# Substitutions in a minibinder against a RelE/ParE family toxin

The target is a type II toxin-antitoxin system RelE/ParE family toxin from Roseateles.

Target sequence: MRFALSTQAFHDLAAILDRIRAENPLAAERYGRLFRRTFGTLAAMPGIGTRADGAGTLEFTFQRNYRIVYRPAGSTIWITRVVHVARMRSHALGSG

Starting binder: MLTDKEIARLLIALLSKTNDSKLQSAGIVLKAFMDDDVDISKDIFKSIYKEAEEVYKKKNKNKKLLKVIRKSIDGYEDIND

The two are predicted to dock like this:
Amino acid sequence: MRFALSTQAFHDLAAILDRIRAENPLAAERYGRLFRRTFGTLAAMPGIGTRADGAGTLEFTFQRNYRIVYRPAGSTIWITRVVHVARMRSHALGSG
Amino acid sequence: MLTDKEIARLLIALLSKTNDSKLQSAGIVLKAFMDDDVDISKDIFKSIYKEAEEVYKKKNKNKKLLKVIRKSIDGYEDIND
Repeated sequence: MRFALSTQAFHDLAAILDRIRAENPLAAERYGRLFRRTFGTLAAMPGIGTRADGAGTLEFTFQRNYRIVYRPAGSTIWITRVVHVARMRSHALGSG
Repeated sequence: MLTDKEIARLLIALLSKTNDSKLQSAGIVLKAFMDDDVDISKDIFKSIYKEAEEVYKKKNKNKKLLKVIRKSIDGYEDIND
């Protein structure tokens, strides 16, 4: 099974790598390769994700900070979104 | 006739010449996915080109690179705009 990126997922990645690149340009290139490798793993083993919502959508957490949203379609998995999750949650943990 | 890989290389070159940080980062994504086994959709190429065209024109009078990329993307589907 192969993978493909939706246009939105591509721009999600660009925004993520842009934030990483602002702090460390070499880290951005490394993360680009790690995301590609992870998408390859999802194409090889789509069942390692969990159900997100209806209609066959799956999600996989990468590096605790990123949610990869994808769906199988024929012989291809479609990466539909890549969402940074931990950044928004630090405030929601409440004031400690 | 340019391959997806060759089109991606031209887009990476175009994006590296912009002063837009997000567009430069899009180039990094393309570079990471430029292996022979990865299909990059023409819709992605078109989307990046449209954003890059606006930024690139503001800083560069030489539009030859833009025309080459546009022609390659359009010729990919055999469509005239």

All structures and binding effects here are computed rather than measured, and may be mistaken.

## Design 1: Lys17Asn and Ile44Thr

Binder Lys17, in helix 1, makes no lasting target contact. Ile44, in helix 3, rests against the target's Leu5, Ser6, Thr7 and Phe10. Basically, the pair pushes predicted binding downward, so the starting binder remains the current lead.

Thr44 hydrogen-bonds to target Thr7 and keeps Phe10, but loses Leu5 and Ser6. The polar contact probably fails to repay the lost packing, although Asn17, away from the interface, could also contribute.

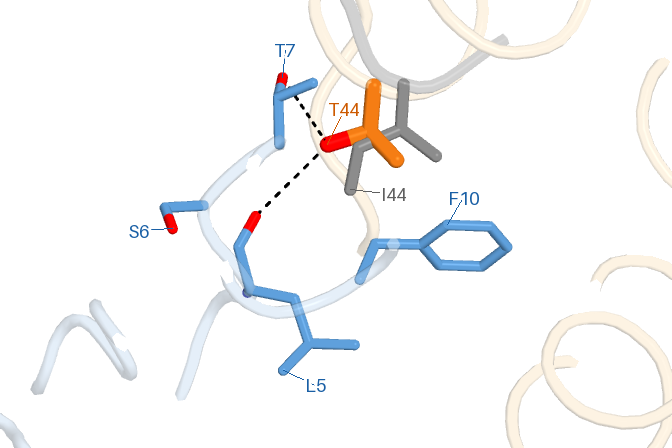
Ile44Thr with target Leu5, Ser6, Thr7 and Phe10, showing the old side chain in gray, the new in orange and target residues in blue. Here and below, any dashes link polar atoms that lie close in one sampled model; the text counts only contacts that most of the models share.

## Design 2: Ser25Thr, Ile28Met and Leu30Asn

In binder helix 2, Ser25 hydrogen-bonds to target Asp18 and Arg21, Ile28 meets target Leu17, Ala28 and Glu29, and Leu30 touches target Phe10. The prediction reads: probably a far worse binder. The lead stays.

The complex cannot be modelled reliably, so no contacts explain this. Placing polar asparagine beside an aromatic ring is one possible cost.

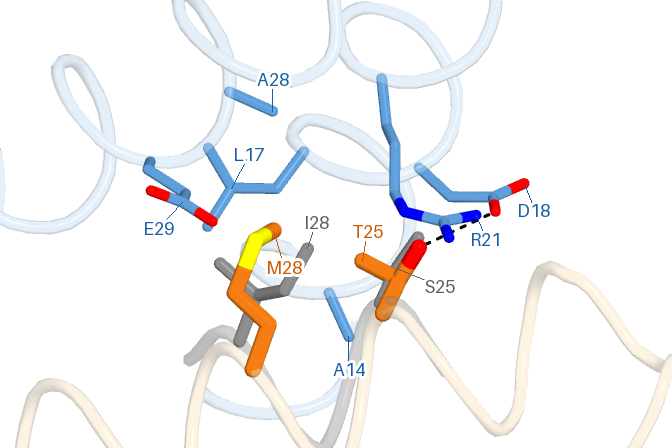
Ser25Thr and Ile28Met with target Leu17, Asp18, Arg21, Ala28 and Glu29.

## Design 3: Phe33Leu and Asn60Gly

Binder Phe33, in helix 2, lies among the target's Phe3, Leu5, Leu13, Arg36 and Phe39, while loop residue Asn60 is outside the interface. Per the model, these substitutions probably leave affinity about the same, and neither is kept.

Leu33 touches target Phe3, Leu5 and Phe10, and Gly60 has no partner. This hydrophobic patch apparently does not require an aromatic ring.

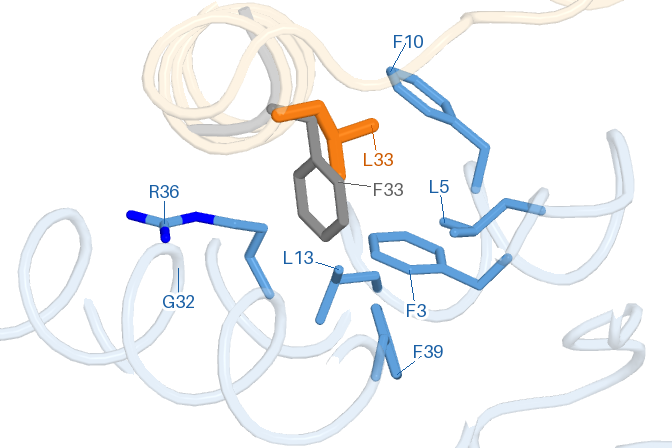
Phe33Leu with target Phe3, Leu5, Phe10, Leu13, Arg36 and Phe39.

## Design 4: Gln24Ile and Asp39Leu

Binder Gln24, in helix 2, hydrogen-bonds to target Arg21. Asp39, in the following loop, forms a salt bridge with target Arg2. Introduced into the current lead, the pair produces a predicted gain in binding, and both substitutions are carried forward.

Ile24 now leans on target Arg21. Leu39 contacts target Arg2 and Ala4, and its backbone hydrogen-bonds to that of target Phe3, in a strand. Arginine has a nonpolar stem beneath its charged tip, which may explain why hydrophobic neighbors suit it. Either substitution could supply the gain.

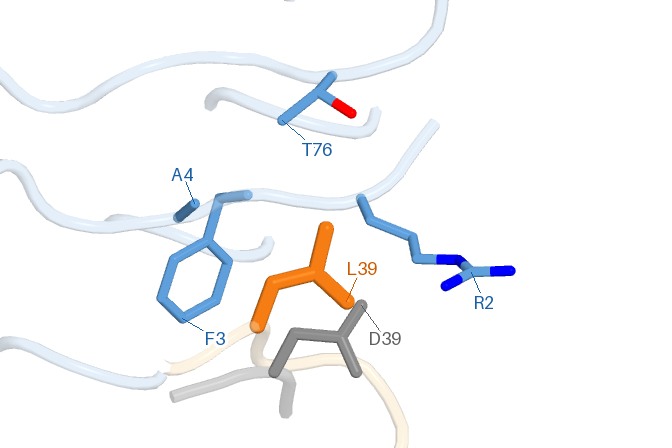
Asp39Leu with target Arg2, Phe3, Ala4 and Thr76.

## Design 5: Val38Ala and Gly75His

Binder loop residue Val38 touches target Phe3 and Arg36, whereas Gly75, in helix 4, has no stable partner. With the current lead as the baseline, predicted affinity stays about level, and the lead is unchanged.

Ala38 still reaches target Phe3, and His75 stays out of contact. New hydrogen bonds, from binder Ser25 to target Asp18's backbone and from binder Ala32's backbone to target Arg36, may offset the smaller side chain.

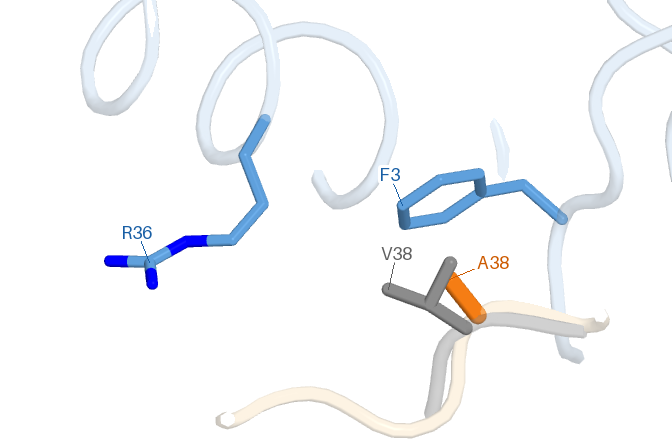
Val38Ala with target Phe3 and Arg36.

## Design 6: Lys31Met and Asp36Ala

Binder Lys31, in helix 2, forms a salt bridge with target Glu29, and loop residue Asp36 makes no persistent contact. Basically, these substitutions push predicted binding upward, and this design becomes the current lead.

Met31 gives up the bridge, while Ala36 settles against target Phe3 and Arg36. That arginine loses binder Asp35 but hydrogen-bonds to binder Ala32's backbone, and binder Asp37 gains a salt bridge with target Arg2. Removing a charge from this acidic loop may let it seat better, though neither substitution is tested alone.

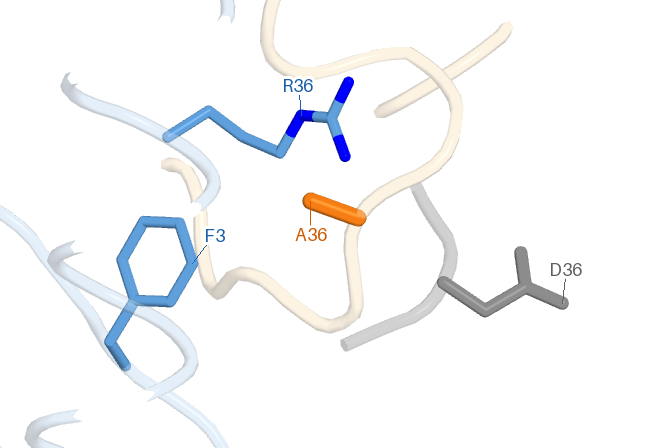
Asp36Ala with target Phe3 and Arg36, the old binder overlaid on the new pose.

## Design 7: Ala32Glu and Asp81Gln

Binder Ala32, in helix 2, sits against target Gly32, and its backbone hydrogen-bonds to target Arg36. The binder's terminal Asp81 grazes target Ala73. The prediction reads: probably a neutral change. Neither substitution is adopted.

Glu32 adds a salt bridge with target Arg36 and contact with Arg33, while Gln81 only brushes target Thr76. However, binder Ile28 loses target Leu17, Ala28 and Glu29, so the gain and loss plausibly cancel.

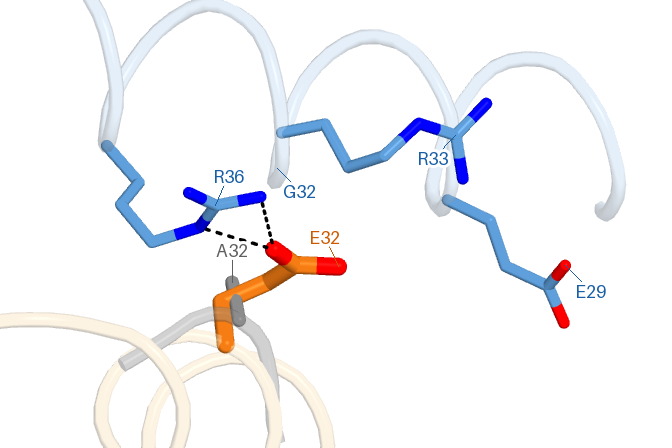
Ala32Glu with target Glu29, Gly32, Arg33 and Arg36.

## Design 8: Ala32Glu and Gly75His

Binder Ala32, facing target Gly32 and Arg36, now changes alongside the noncontacting Gly75. Per the model, this pair probably does not alter affinity, and the lead stands.

His75 finds no partner. Glu32 again bridges to target Arg36, and binder Ile28 again loses its packing, while binder Phe33 picks up target Phe10. The repetition suggests that glutamate causes the trade.

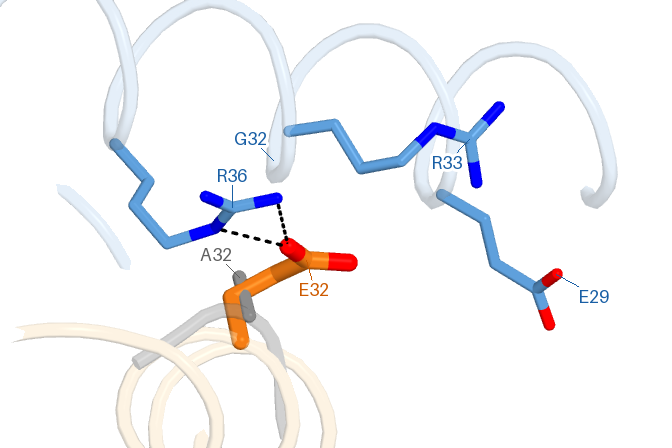
Ala32Glu beside target Glu29, Gly32, Arg33 and Arg36.

## Design 9: Ala32Glu and Ile48Val

The same substitution opposite target Gly32 accompanies a shortening of binder Ile48, which touches target Phe10 from helix 3. Introduced into the current lead, they produce no net change in predicted binding and are set aside.

Val48 retains target Phe10, binder Phe33 again gains it, and the trade between salt bridge and packing recurs. Position 48 seems to tolerate a slightly smaller hydrophobic residue.

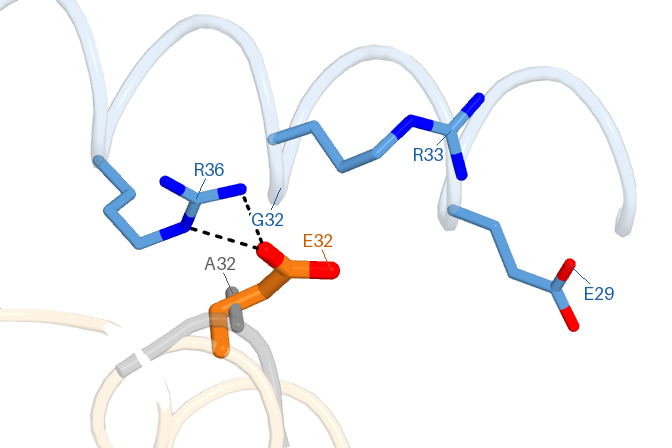
Ala32Glu among target Glu29, Gly32, Arg33 and Arg36.

## Design 10: Ile24Glu, Ala26Leu and Ser47Glu

In binder helix 2, Ile24 contacts target Arg21 and Ala26 contacts target Phe10. Ser47, in helix 3, hydrogen-bonds to target His11. With the current lead as the baseline, the trio sharply lowers predicted affinity and is dropped.

Glu24 forms a salt bridge with target Arg21, Leu26 reaches target Phe10 and Ala14, and Glu47 moves to target Thr7, leaving His11 to binder Glu51. Elsewhere, binder Ile28, Asp37 and Ile44 each lose contacts. The bulkier leucine may shift the binder, but its effect cannot be separated from that of the added charges.

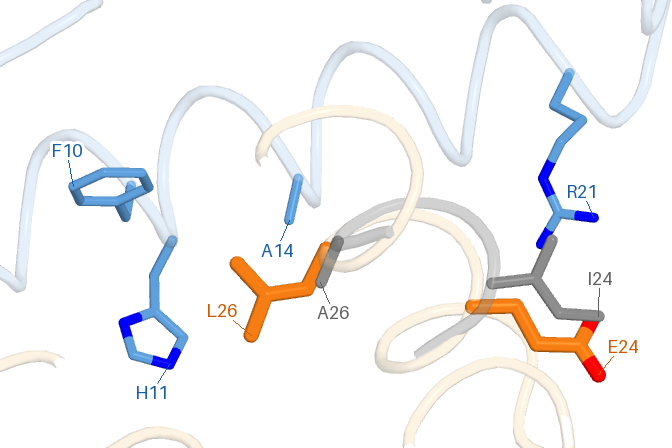
Ala26Leu and Ile24Glu with target Phe10, His11, Ala14 and Arg21.

## Design 11: Val29Met and Asp81Gln

Binder Val29, in helix 2, nestles among the target's Phe10, Leu13, Ala14 and Leu17, and Asp81 skims target Ala73. Basically, the pair pushes modelled binding downward, so the lead holds.

Met29 loses target Ala14, binder Ile28 loses target Leu17, and Gln81 has no lasting contact. Compact, branched valine probably fits this helical surface better than long methionine.

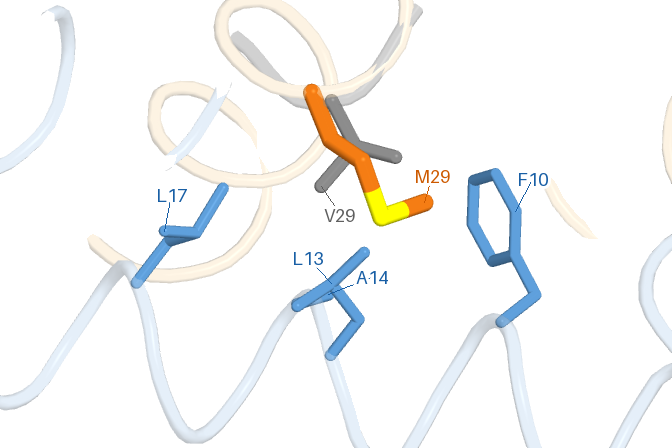
Val29Met with target Phe10, Leu13, Ala14 and Leu17.

## Design 12: Lys22Ser and Asp37Asn

Binder Lys22, in helix 2, lightly touches target Asp18. Loop residue Asp37 makes a salt bridge with target Arg2 and a backbone hydrogen bond with target Phe3. The prediction reads: probably a worse binder. Neither substitution is kept.

Ser22 remains marginal, while Asn37 only grazes target Arg2 and Phe3. Because asparagine resembles aspartate in size, losing the charge is the likely reason the loop loosens.

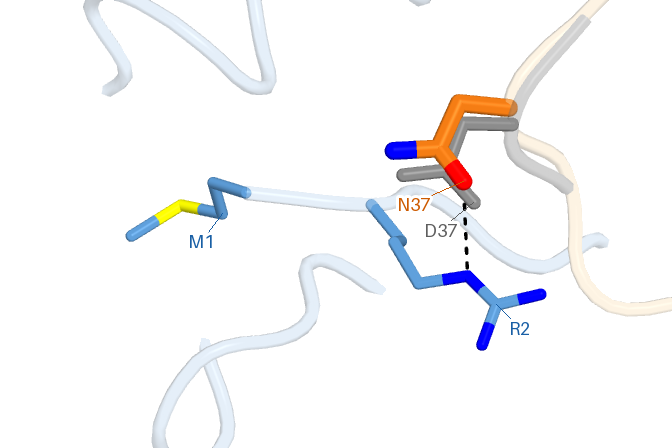
Asp37Asn with target Met1 and Arg2.

## Design 13: Ile24Gln, Asp37Gly and Leu39Glu

Binder Ile24 rests on target Arg21. Asp37 and Leu39 both hold target Arg2 and Phe3, with Leu39 also reaching target Ala4. Per the model, these substitutions probably lower affinity greatly, and the lead stays.

Gln24 hydrogen-bonds to target Arg21, but Gly37 and Glu39 disengage, and binder Ala36 loses target Phe3. Added flexibility and the loss of a hydrophobic anchor plausibly release the loop from the target strand.

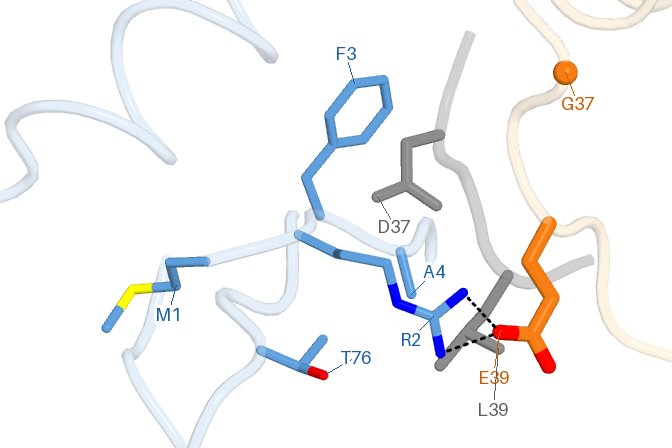
Leu39Glu and Asp37Gly with target Met1, Arg2, Phe3, Ala4 and Thr76.

## Design 14: Phe33Leu, Asn80Pro and Asp81Gln

Binder Phe33 contacts target Phe3, Leu5, Leu13, Arg36 and Phe39. In the binder's tail, Asn80 has no partner and Asp81 just reaches target Ala73. Introduced into the current lead, the trio produces a predicted gain in binding and is carried forward.

Leu33 keeps only target Phe3, and binder Asp37 loses its backbone bond to that residue. However, binder Gln81 and Ile79 now lie against target Trp78, and Leu39 reaches target Thr76. Pro80 makes no contact but may stiffen the tail usefully. Phe33Leu and Asp81Gln each appear in earlier designs without a gain, which points to proline or the combination.

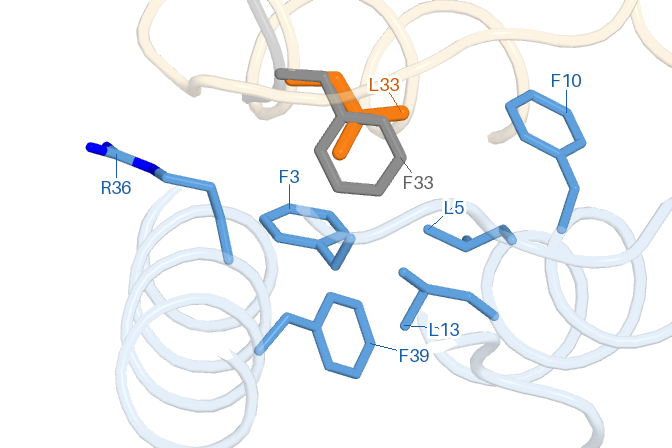
Phe33Leu with target Phe3, Leu5, Phe10, Leu13, Arg36 and Phe39.

## Design 15: Ile24Asp, Ile28Gln and Leu39Tyr

Binder Ile24 touches target Arg21, Ile28 covers target Leu17, Ala28 and Glu29, and Leu39 engages target Arg2, Phe3 and Thr76. With the current lead as the baseline, predicted affinity falls steeply, and nothing is adopted.

Asp24 and Gln28 both make polar contacts with target Arg21, which loses a hydrogen bond to binder Ser21. Binder Ala32 also loses target Gly32 and Arg36. Tyr39 adds a backbone bond with target Leu5, but stripping hydrophobic side chains from helix 2 probably outweighs it.

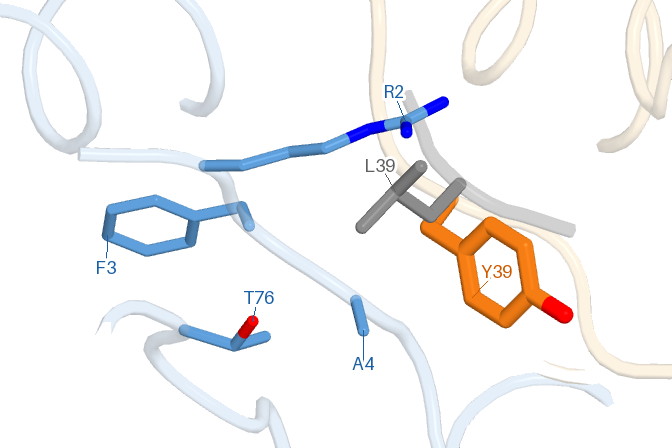
Leu39Tyr with target Arg2, Phe3, Ala4 and Thr76.

## Design 16: Ser21Asn, Ala32Met and Leu39Asp

In binder helix 2, Ser21 hydrogen-bonds to target Asp18 and Arg21, and Ala32 meets target Gly32 and Arg36. Leu39 holds target Arg2, Phe3 and Thr76. Basically, the trio pushes predicted binding far downward and is discarded.

Asn21 bonds only to target Arg21, Met32 shifts onto target Arg36 and Phe39, and Asp39 scarcely reaches target Arg2. Binder Ser25 and Val29 lose contacts too. The larger side chains may displace helix 2 while aspartate frees the loop.

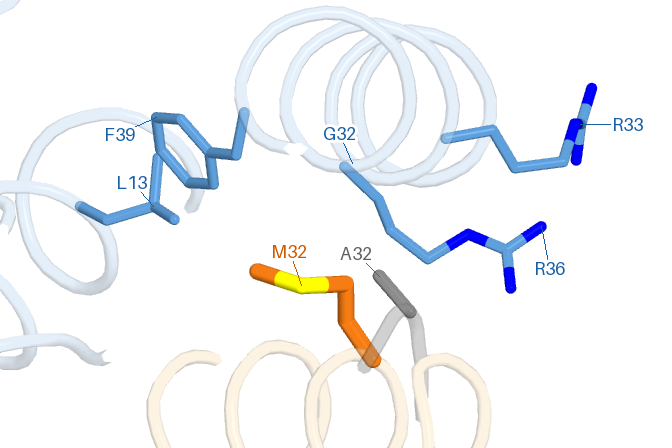
Ala32Met with target Leu13, Gly32, Arg33, Arg36 and Phe39.

## The final design

Design 14 is the best overall, with far stronger predicted binding than the start and a confidently modelled interface. It carries Gln24Ile, Lys31Met, Phe33Leu, Asp36Ala, Asp39Leu, Asn80Pro and Asp81Gln.

Final sequence: MLTDKEIARLLIALLSKTNDSKLISAGIVLMALMDADVLISKDIFKSIYKEAEEVYKKKNKNKKLLKVIRKSIDGYEDIPQ

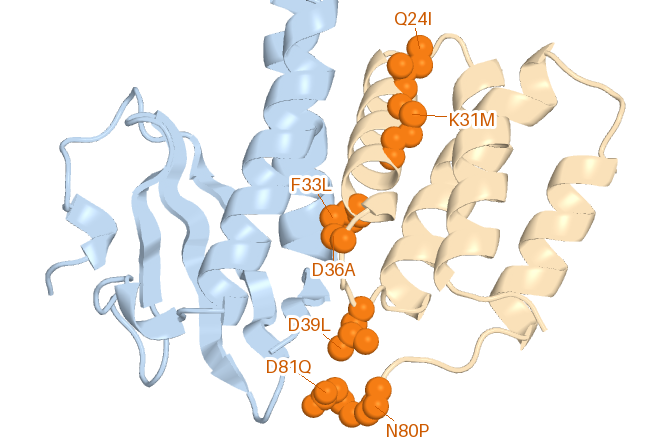
The final complex, with the target pale blue, the binder pale orange and side chains that differ from the start as orange spheres.

## What this target wants

Along binder helix 2, the predictions favor serines at 21 and 25 for target Asp18 and Arg21, isoleucines at 24 and 28, and compact residues at 26 and 29. Hydrophobic binder positions 26, 29, 30, 44 and 48 surround target Phe10. Position 33 accepts leucine or phenylalanine, and glutamate at 32 offers no net advantage over alanine.

In the binder's loop, they favor small Ala36, acidic Asp37 and hydrophobic Leu39 against the target's Arg2 and Phe3. A tail that reaches target Trp78 also appears useful.

The predictions disfavor designs with acidic residues at binder positions 24 or 39, polar replacements at 28, 30 or 44, no charge at 37, or extra bulk at 21, 25, 26 or 29, although each inference comes from combined substitutions. A new salt bridge is not expected to help when it costs neighboring packing.